Heavy- and light-chain replacements at a histidine- and arginine-rich face of a BolA family regulator

The target was a BolA family transcriptional regulator from Acidobacteriota, and the binder was an antibody Fv, a paired heavy-chain and light-chain variable domain. The chosen site posed a mixed chemical problem. Histidine, arginine and lysine side chains were spread across it, acidic residues were few, and aliphatic and aromatic patches lay between the polar groups. A binder therefore had to answer positive charge, satisfy exposed polar groups and still cover greasy surface. Both the structures and the binding outcomes described here were computed by a model; none was measured.

Target sequence: MTLKETVLTRLKETFPDAKMVLTDTTGTNDHWHLEIASDTFKGMSRVKQHQAIYKPLRDLIDSNQVHALKITTFTAENWPHG

Starting binder, heavy chain then light chain: VH: EVQLQQSGPELVQPGASVKISCKTSGYTFTDFTMHWVKQSHGKSLEWIGGIFVANGHTSYKQSFKDKATLTVDKSSSTAYMELNSLTSEDSAVYYCATDDEFYWGQGTLVTVSA VL: DILLTQSPAILSVSPGERVSFSCRASQSVSHYLHWFQQRINGSPRLLIEYAKILASGIPSRFSGSGSGTDFTLTINSVESEDIADYYCQQSKKIVQTFGSGTKLEIK

Co-folded model of the target and the binder:
Amino acid sequence: MTLKETVLTRLKETFPDAKMVLTDTTGTNDHWHLEIASDTFKGMSRVKQHQAIYKPLRDLIDSNQVHALKITTFTAENWPHG
Amino acid sequence: EVQLQQSGPELVQPGASVKISCKTSGYTFTDFTMHWVKQSHGKSLEWIGGIFVANGHTSYKQSFKDKATLTVDKSSSTAYMELNSLTSEDSAVYYCATDDEFYWGQGTLVTVSA
Amino acid sequence: DILLTQSPAILSVSPGERVSFSCRASQSVSHYLHWFQQRINGSPRLLIEYAKILASGIPSRFSGSGSGTDFTLTINSVESEDIADYYCQQSKKIVQTFGSGTKLEIK
Repeated sequence: MTLKETVLTRLKETFPDAKMVLTDTTGTNDHWHLEIASDTFKGMSRVKQHQAIYKPLRDLIDSNQVHALKITTFTAENWPHG
Repeated sequence: EVQLQQSGPELVQPGASVKISCKTSGYTFTDFTMHWVKQSHGKSLEWIGGIFVANGHTSYKQSFKDKATLTVDKSSSTAYMELNSLTSEDSAVYYCATDDEFYWGQGTLVTVSA
Repeated sequence: DILLTQSPAILSVSPGERVSFSCRASQSVSHYLHWFQQRINGSPRLLIEYAKILASGIPSRFSGSGSGTDFTLTINSVESEDIADYYCQQSKKIVQTFGSGTKLEIK
């Protein structure tokens, strides 16, 4: 499995209802932007949402397999990908 | 409550270096990238670079690669930017800001005397 | 780097008027365009993220529209507290860029 596939699989297991787009922002497979929407984010602060998303990915980040990860959370209503 | 508190203003001589601090509270420091932004008087905002706090990985705008150095101290939840070889062109207000630029520091004025 | 061109440089309006700010990108930034307000002596404040989404705590009189290269920030009824500089910013590329800004003045 590629790193991209690993990240998406783990997040889908954690957030089964999630809509997700994961973009390689540099083309070098190490700078990633995750856009994610899930009903589980309702009632959470932005900080709590980010914590919940980072948790299943911590080992990839700590081992420097993911050099940079930007996380943007959306509601279903604001999901920008058609 | 999230806060980004920057170190105070700096008056420095040309050729010197300055290190600006950005102390954070109210969130998990290692979960975010810290960005740095320059604003010269009467001019727009200019992105300098960012540091992914969890592992220290940095990205810089090309014009700042030899000017700025971004570091973090995880134990104090503090990000730093060092500016070297200062000239009058470096006189500006410098901001730290979190990912998505939701939270900004109050800014640090750097004045490089002639 | 992606160039963002804001127009006009200065908007001068009366309270209660509807105003629009323009931001045009030199290449497509998709929806990765954001709007900031900066009051005198203040830090930038996020108003609109991802072209259209109102940031937390921002009054509903602010709205954003557009995609690709042409973007608009709108204040549907300007208030005196809206006196500020307004900037667009793109995050499509890792090297982020800002527009030169539009100053809003109240007559």

Residues were numbered sequentially along each chain, not by an antibody scheme. In the starting model, heavy-chain Asp31 faced target Arg58, heavy-chain Phe52 covered target Tyr54, Ile61 and Ala68, and light-chain Tyr50 and Ile53 lay against target Phe74. Each variant was built on the best design so far, called the template.

1. The first variant carried light-chain Tyr32→Phe, in CDR-L1. Tyr32 packed against target His33 and Glu35 and hydrogen-bonded to Glu35. With Tyr32→Phe, the hold of the binder on the target was predicted to be unchanged, and the template was retained. Phe32 kept the packing but lost the hydrogen bond, which suggests that this bond contributed little in the model.

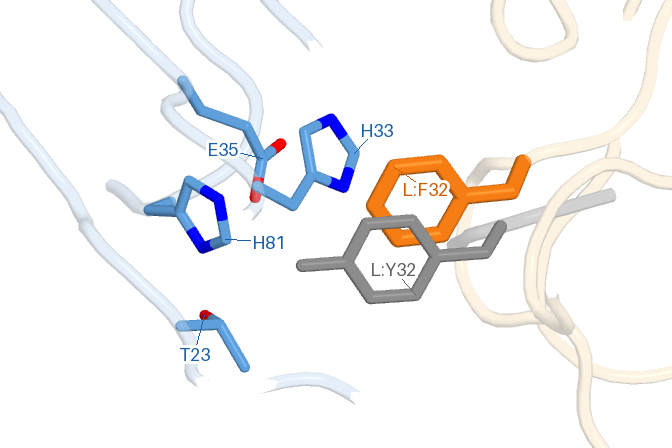
Light-chain Tyr32→Phe beside target His33 and Glu35, with the old side chain in gray, the new one in orange and the target's residues in blue. Here and below, any dashes link polar atoms that lie close in one sampled model; the text counts only contacts that most of the models share.

2. The same position was then given a charged side chain, Tyr32→Lys, in place of the tyrosine that touched target His33 and Glu35. Tyr32→Lys was predicted to strengthen binding to the target, and the variant became the template. Lys32 packed on His33 and hydrogen-bonded to it, while heavy-chain Asp99 gained packing on target Lys70. A positive charge near Glu35 may have helped, although no salt bridge was modelled.

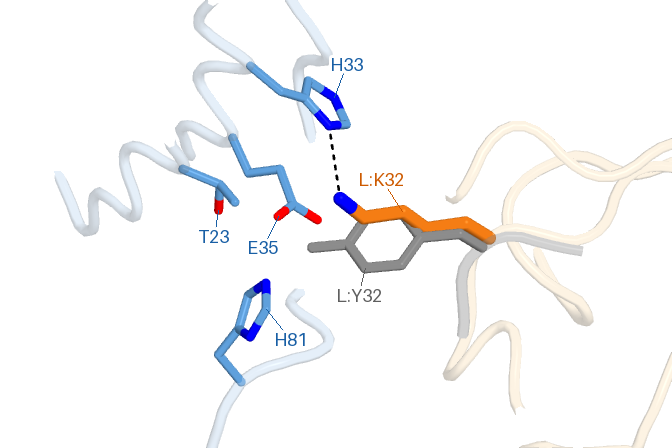
Light-chain Tyr32→Lys, drawn with target His33 and Glu35.

3. This variant combined heavy-chain Thr28→Asn + Asp31→Val + His57→Arg with light-chain Lys32→Ser. Thr28 had hydrogen-bonded to target Gln51, Asp31 had paired with Arg58 and packed on Tyr54, His57 had packed on His67, and Lys32 had contacted His33. With all four applied, binding to the target was presumably much reduced, and the template stood. Val31 kept only the Tyr54 packing, Asn28 made slight contact with Gln51, and Ser32 made no lasting contact. Arg57 formed a new salt bridge with target Asp30. The lost polar contacts are a plausible cause, but the set did not show which replacement was responsible.

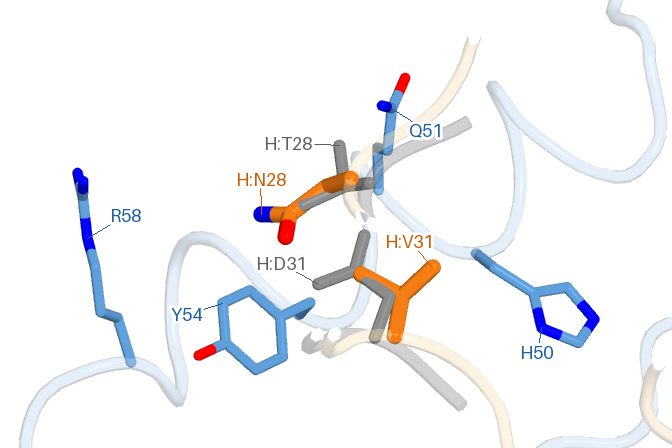
Heavy-chain Asp31→Val and Thr28→Asn near target His50, Gln51, Tyr54 and Arg58.

4. Light-chain Leu54→Ser, in CDR-L2, replaced a greasy side chain that had no lasting contact with the target. With Leu54→Ser, the predicted hold of the binder on the target was unchanged, and the template was kept. Ser54 made no lasting contact either, so the change in polarity was probably not felt at the interface.

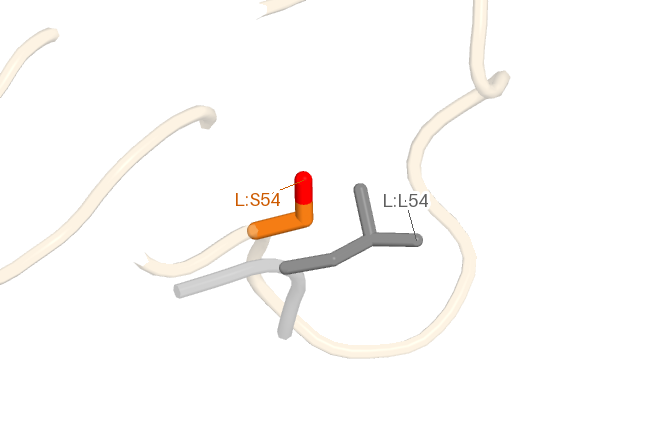
Light-chain Leu54→Ser, with no target residue close enough to be drawn.

5. Heavy-chain Asp31→Val was next made alone. Asp31, in CDR-H1, formed a salt bridge with target Arg58, packed on Tyr54 and hydrogen-bonded to it through its backbone. Asp31→Val was predicted to leave binding to the target unchanged, and the template was retained. Val31 still packed on Tyr54. Nearby, heavy-chain Asp100 gained contacts with Arg46 and His50, and light-chain Tyr50 gained a hydrogen bond to Lys70, which may have offset the lost charge pair. The large predicted loss in the earlier four-part variant was therefore unlikely to have come from Val31 alone.

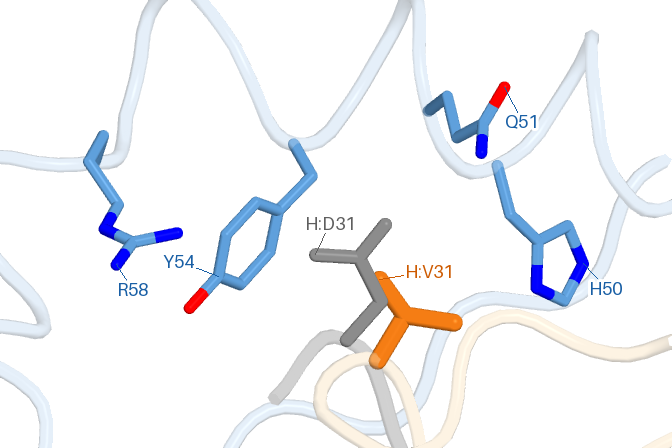
Heavy-chain Asp31→Val near target His50, Gln51, Tyr54 and Arg58.

6. Heavy-chain Thr33→Asn altered a CDR-H1 residue that had no lasting contact with the target. With Thr33→Asn applied, binding to the target was presumably enhanced, and the variant became the template. The side chain of Asn33 hydrogen-bonded to the backbone of target Leu69. Heavy-chain Phe32 also gained packing on Arg46 and Val47, while the Thr28 bond to Gln51 was lost. The likeliest reason is that the amide satisfied a polar backbone group that threonine had left unanswered.

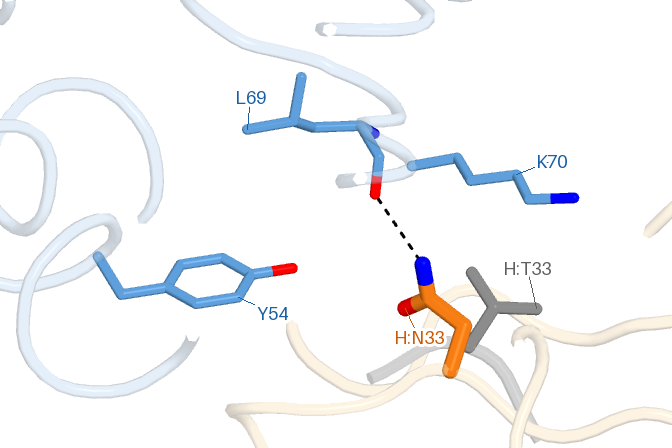
Heavy-chain Thr33→Asn, drawn with target Tyr54, Leu69 and Lys70.

7. Heavy-chain Asp31→Arg reversed the charge at position 31. In this template Asp31 paired with target Arg58, packed on Tyr54 and hydrogen-bonded through its backbone to His50. With Asp31→Arg, the hold of the binder on the target was predicted to loosen greatly, and the template stood. Arg31 packed on His50 and hydrogen-bonded to the backbone of Ile71, but heavy-chain Asp100 lost its salt bridge with Arg46. Placing a positive side chain among target arginines probably brought repulsion that the new contacts did not repay.

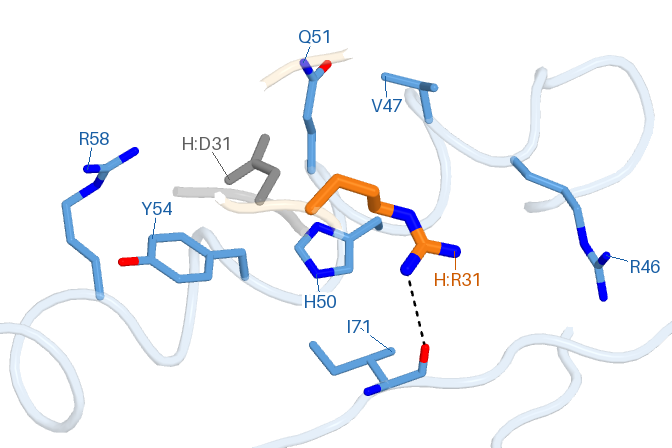
Heavy-chain Asp31→Arg among target residues including Arg46, His50, Tyr54, Arg58 and Ile71.

8. Heavy-chain Asp31→Gln removed the charge but kept a polar side chain in place of the aspartate that met Arg58, Tyr54 and His50. Asp31→Gln was predicted to weaken binding to the target, and the template was retained. Gln31 hydrogen-bonded to Gln51 and to the backbone of Val47, but no longer contacted Arg58 or Tyr54. These neutral polar contacts apparently did not make up for the loss. Lack of charge cannot be the whole reason, since Val31 had been tolerated in the earlier template.

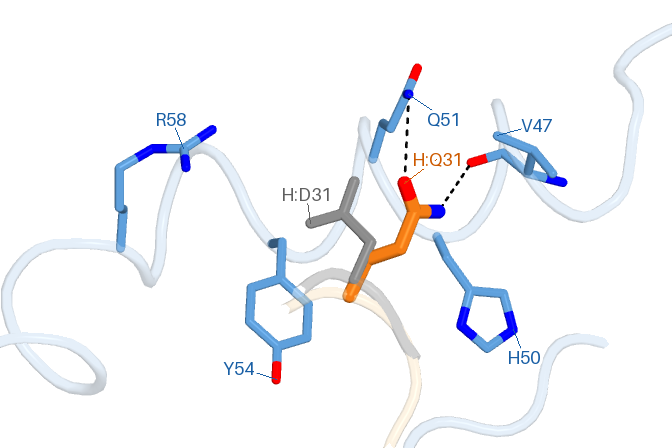
Heavy-chain Asp31→Gln, drawn with target Val47, His50, Gln51, Tyr54 and Arg58.

9. This variant joined four heavy-chain replacements, Gly26→Ala + Asp31→Leu + Phe32→Trp + Ala54→Asp. Asp31 held its contacts with Arg58, Tyr54 and His50, Phe32 packed on Arg46, Val47 and His50, and Gly26 and Ala54 made only slight contact. With the four applied, binding to the target was presumably maintained, and the template did not change. Leu31 packed on Val47, His50 and Gln51, while Trp32 kept only His50. Asp54 formed a salt bridge with Arg58, though it also lay near the like charge of target Asp62. The relocated acid may have compensated for the one lost at position 31.

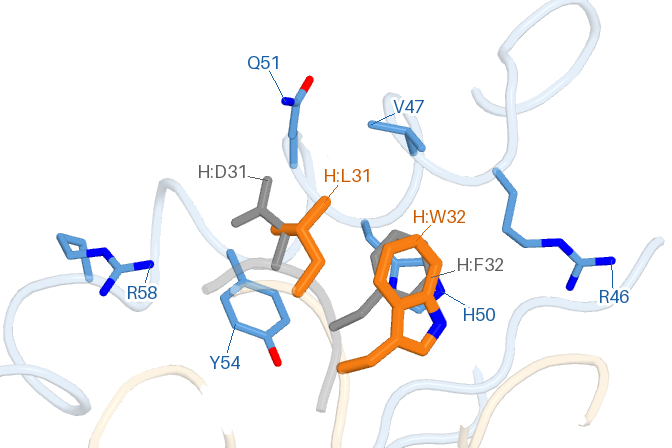
Heavy-chain Asp31→Leu and Phe32→Trp near target Arg46, Val47, His50, Gln51, Tyr54 and Arg58.

10. Heavy-chain Asp31→Glu + Asn55→Thr + His57→Val were combined with light-chain Lys32→Phe. Asp31 held Arg58, Asn55 hydrogen-bonded to Asn64 and to the backbone of His67, His57 bonded to and packed on His67, and Lys32 now made only slight contact with His33 and Glu35. With this set, the predicted hold of the binder on the target was unchanged, and the template was kept. Glu31 preserved the salt bridge and added packing on Gln51. Thr55 and Val57 stayed against His67, and Phe32 packed on His33 and Glu35. Contacts were largely conserved, which fits the result.

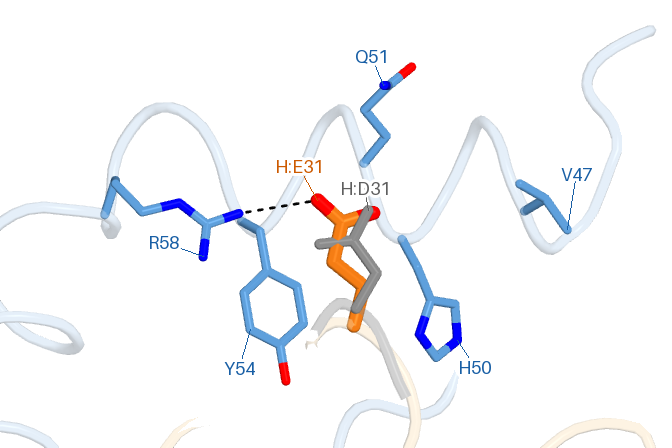
Heavy-chain Asp31→Glu, drawn with target Val47, His50, Gln51, Tyr54 and Arg58.

11. Light-chain Ser91→Asn, in CDR-L3, enlarged a polar residue that made slight contact with target Lys70. Ser91→Asn was predicted to leave binding to the target unchanged, and the template was retained. Asn91 made the same slight contact, so the larger amide seems to have found no new partner.

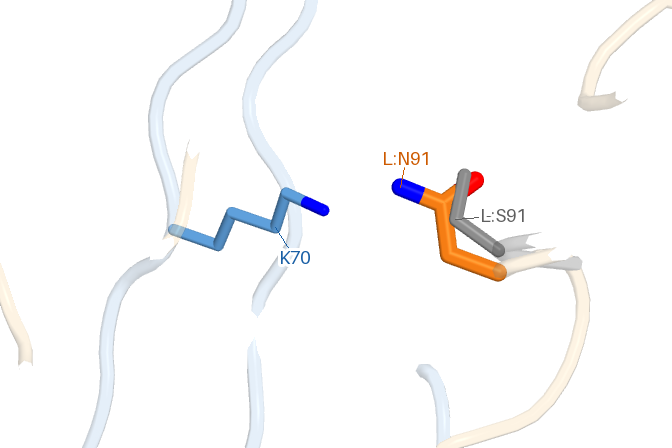
Light-chain Ser91→Asn beside target Lys70.

12. Four heavy-chain replacements were then made together, Asn55→Leu + His57→Asn + Ser59→His + Phe102→Asp. Asn55 and His57 both contacted His67, Ser59 made slight contact with His31, and Phe102 packed on Arg46. With these applied, binding to the target was presumably maintained, and the template stood. Leu55 packed on Asn64 and His67 in place of hydrogen bonding, and Asn57 bonded to the backbone of His67. His59 made no lasting contact, and Asp102 met Arg46 only slightly. The site around His67 appeared to accept either polar or greasy cover.

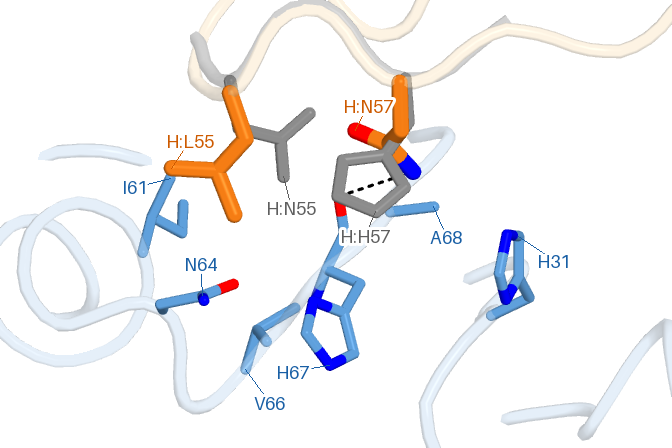
Heavy-chain Asn55→Leu and His57→Asn around target residues including His31, Asn64 and His67.

13. Heavy-chain Asp100→Ala was joined with light-chain Lys32→Phe + Ser91→Ile + Ile94→Ala. Asp100 formed a salt bridge with Arg46, Ile94 packed on Thr25, Thr26 and His31, and Lys32 and Ser91 made slight contacts. With this set, the hold of the binder on the target was predicted to loosen greatly, and the template was retained. Ala100 made no lasting contact and Ala94 only slight ones, while Phe32 packed on His33 and Glu35. Loss of the acid facing Arg46 and of the greasy bulk at position 94 may both have contributed, but neither was isolated.

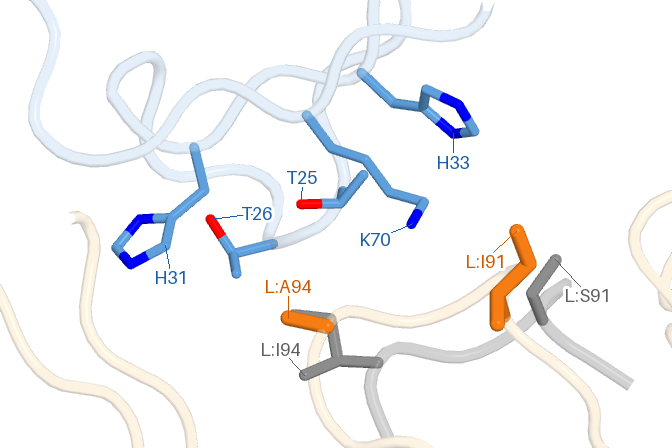
Light-chain Ile94→Ala and Ser91→Ile near target Thr25, Thr26, His31, His33 and Lys70.

14. Heavy-chain Asp31→Glu + Phe102→Trp + Tyr103→Trp were made with light-chain Ala55→Val. Asp31 paired with Arg58, Phe102 packed on Arg46, and Tyr103 and Ala55 made slight contacts. The combination was predicted to strengthen binding to the target, and it became the template. Glu31 kept the salt bridge and added packing on Gln51. Trp102 and Val55 made no lasting contact and Trp103 only a slight one, yet heavy-chain Phe52 gained packing on Ile61 and His67, and Asp99 on Lys70. The contacts did not show which replacement mattered.

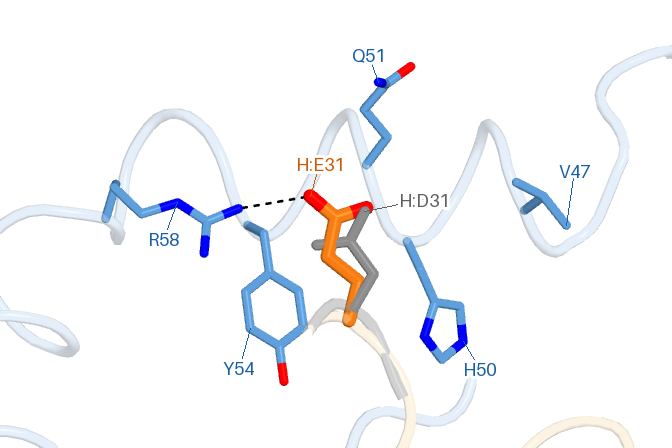
Heavy-chain Asp31→Glu, drawn with target Val47, His50, Gln51, Tyr54 and Arg58.

15. Heavy-chain Tyr27→His changed a CDR-H1 aromatic that packed on target Val47. With Tyr27→His applied, binding to the target was presumably reduced, and the template stood. His27 still packed on Val47, but neighbouring Phe32 lost its packing on Arg46 and Val47, and Glu31 lost its backbone hydrogen bond to His50. The smaller, more polar ring may have supported this greasy contact less well.

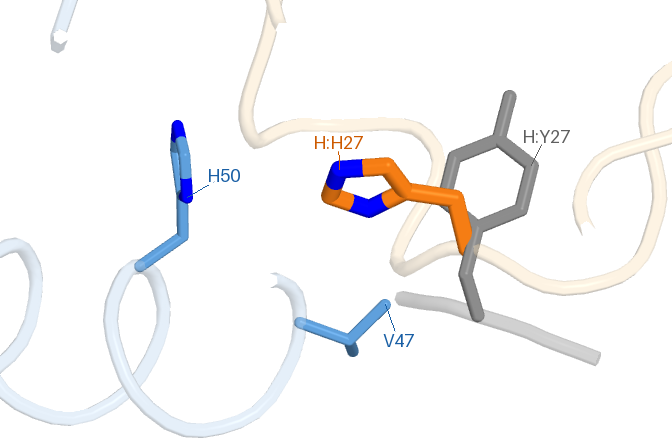
Heavy-chain Tyr27→His near target Val47 and His50.

16. Heavy-chain Thr28→Met + Phe32→Gln + Asn33→Asp were combined with light-chain Tyr50→His. Thr28 made slight contact with Val47, Phe32 packed on Arg46, Val47 and His50, Asn33 bonded to the backbone of Leu69, and Tyr50 packed on His33, Thr72 and Phe74 and hydrogen-bonded to Thr72. With this set, the predicted hold of the binder on the target loosened greatly, and the template was retained. Gln32 and Asp33 made no lasting contact, His50 kept only Phe74, and Met28 added little. The loss of aromatic cover and of the Leu69 bond fits the result, though their shares could not be separated.

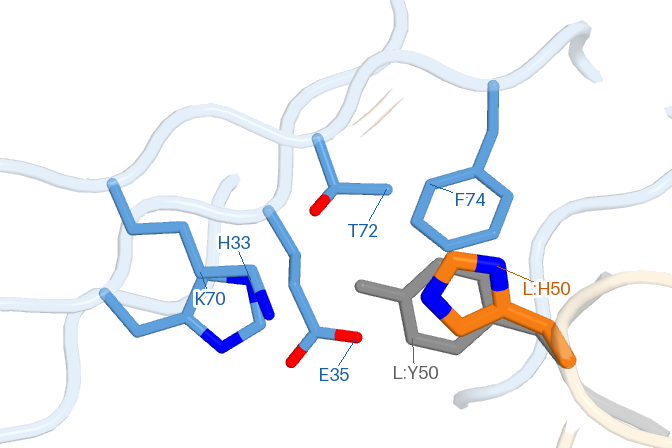
Light-chain Tyr50→His, drawn with target His33, Glu35, Lys70, Thr72 and Phe74.

17. Light-chain Leu54→Ser was made again, now in the newer template, where Leu54 still had no lasting contact with the target. Leu54→Ser was predicted to leave binding to the target unchanged, and the template was kept. Ser54 also remained without a lasting contact. Small shifts in heavy-chain Thr28 and Phe32 had no evident consequence.

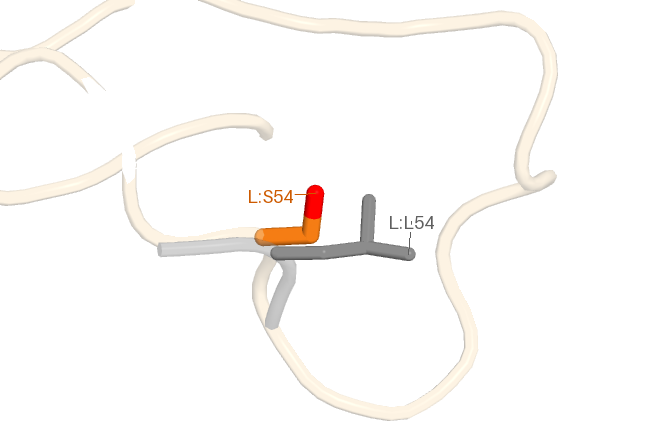
Light-chain Leu54→Ser in the later template, with no target residue close enough to be drawn.

The best design was thus the variant that introduced heavy-chain Glu31, Trp102 and Trp103 and light-chain Val55, on top of the earlier light-chain Lys32 and heavy-chain Asn33. Its binding was predicted to be far stronger than that of the starting binder.

Final binder, heavy chain then light chain: VH: EVQLQQSGPELVQPGASVKISCKTSGYTFTEFNMHWVKQSHGKSLEWIGGIFVANGHTSYKQSFKDKATLTVDKSSSTAYMELNSLTSEDSAVYYCATDDEWWWGQGTLVTVSA VL: DILLTQSPAILSVSPGERVSFSCRASQSVSHKLHWFQQRINGSPRLLIEYAKILVSGIPSRFSGSGSGTDFTLTINSVESEDIADYYCQQSKKIVQTFGSGTKLEIK

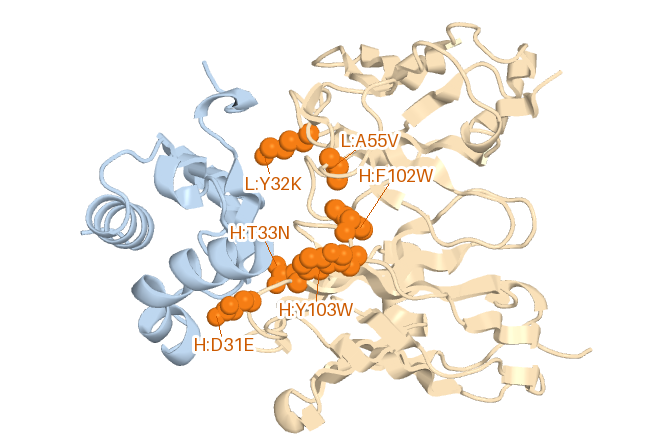
The whole final complex, with the target in pale blue, the binder in pale orange and the side chains that differ from the start as orange spheres.

What this target wants from a binder

The predictions favored acidic side chains opposite the target's arginines. At heavy-chain position 31, Asp or Glu paired with Arg58. Val and Leu were tolerated there, Leu only within a set, whereas Gln was predicted to be worse and Arg much worse. Heavy-chain Asp100 faced Arg46 and is best kept, although its removal was tested only alongside other changes.

At heavy-chain position 33, the predictions favored Asn, whose side chain reached the backbone of Leu69. Asp was tried there only within a much weaker set. Aromatic cover appeared valuable at heavy-chain positions 27 and 32 and light-chain position 50, over Val47, His50 and Phe74. Of these, only the loss from Tyr27→His was isolated, and Trp32 was accepted within a set. Light-chain Ile94 also looked worth keeping as greasy cover near Thr26 and His31.

Light-chain position 32 favored Lys over Tyr or Phe when first tested, but Phe was later accepted within a set, so that preference is moderate. Heavy-chain positions 55 and 57 tolerated several polar or greasy side chains against His67, while Arg57 appeared only in a much weaker set. Light-chain position 54 seemed free to vary. Above all, the predictions advised against adding positive charge beside Arg46 and Arg58, and against stripping several contacting side chains at once.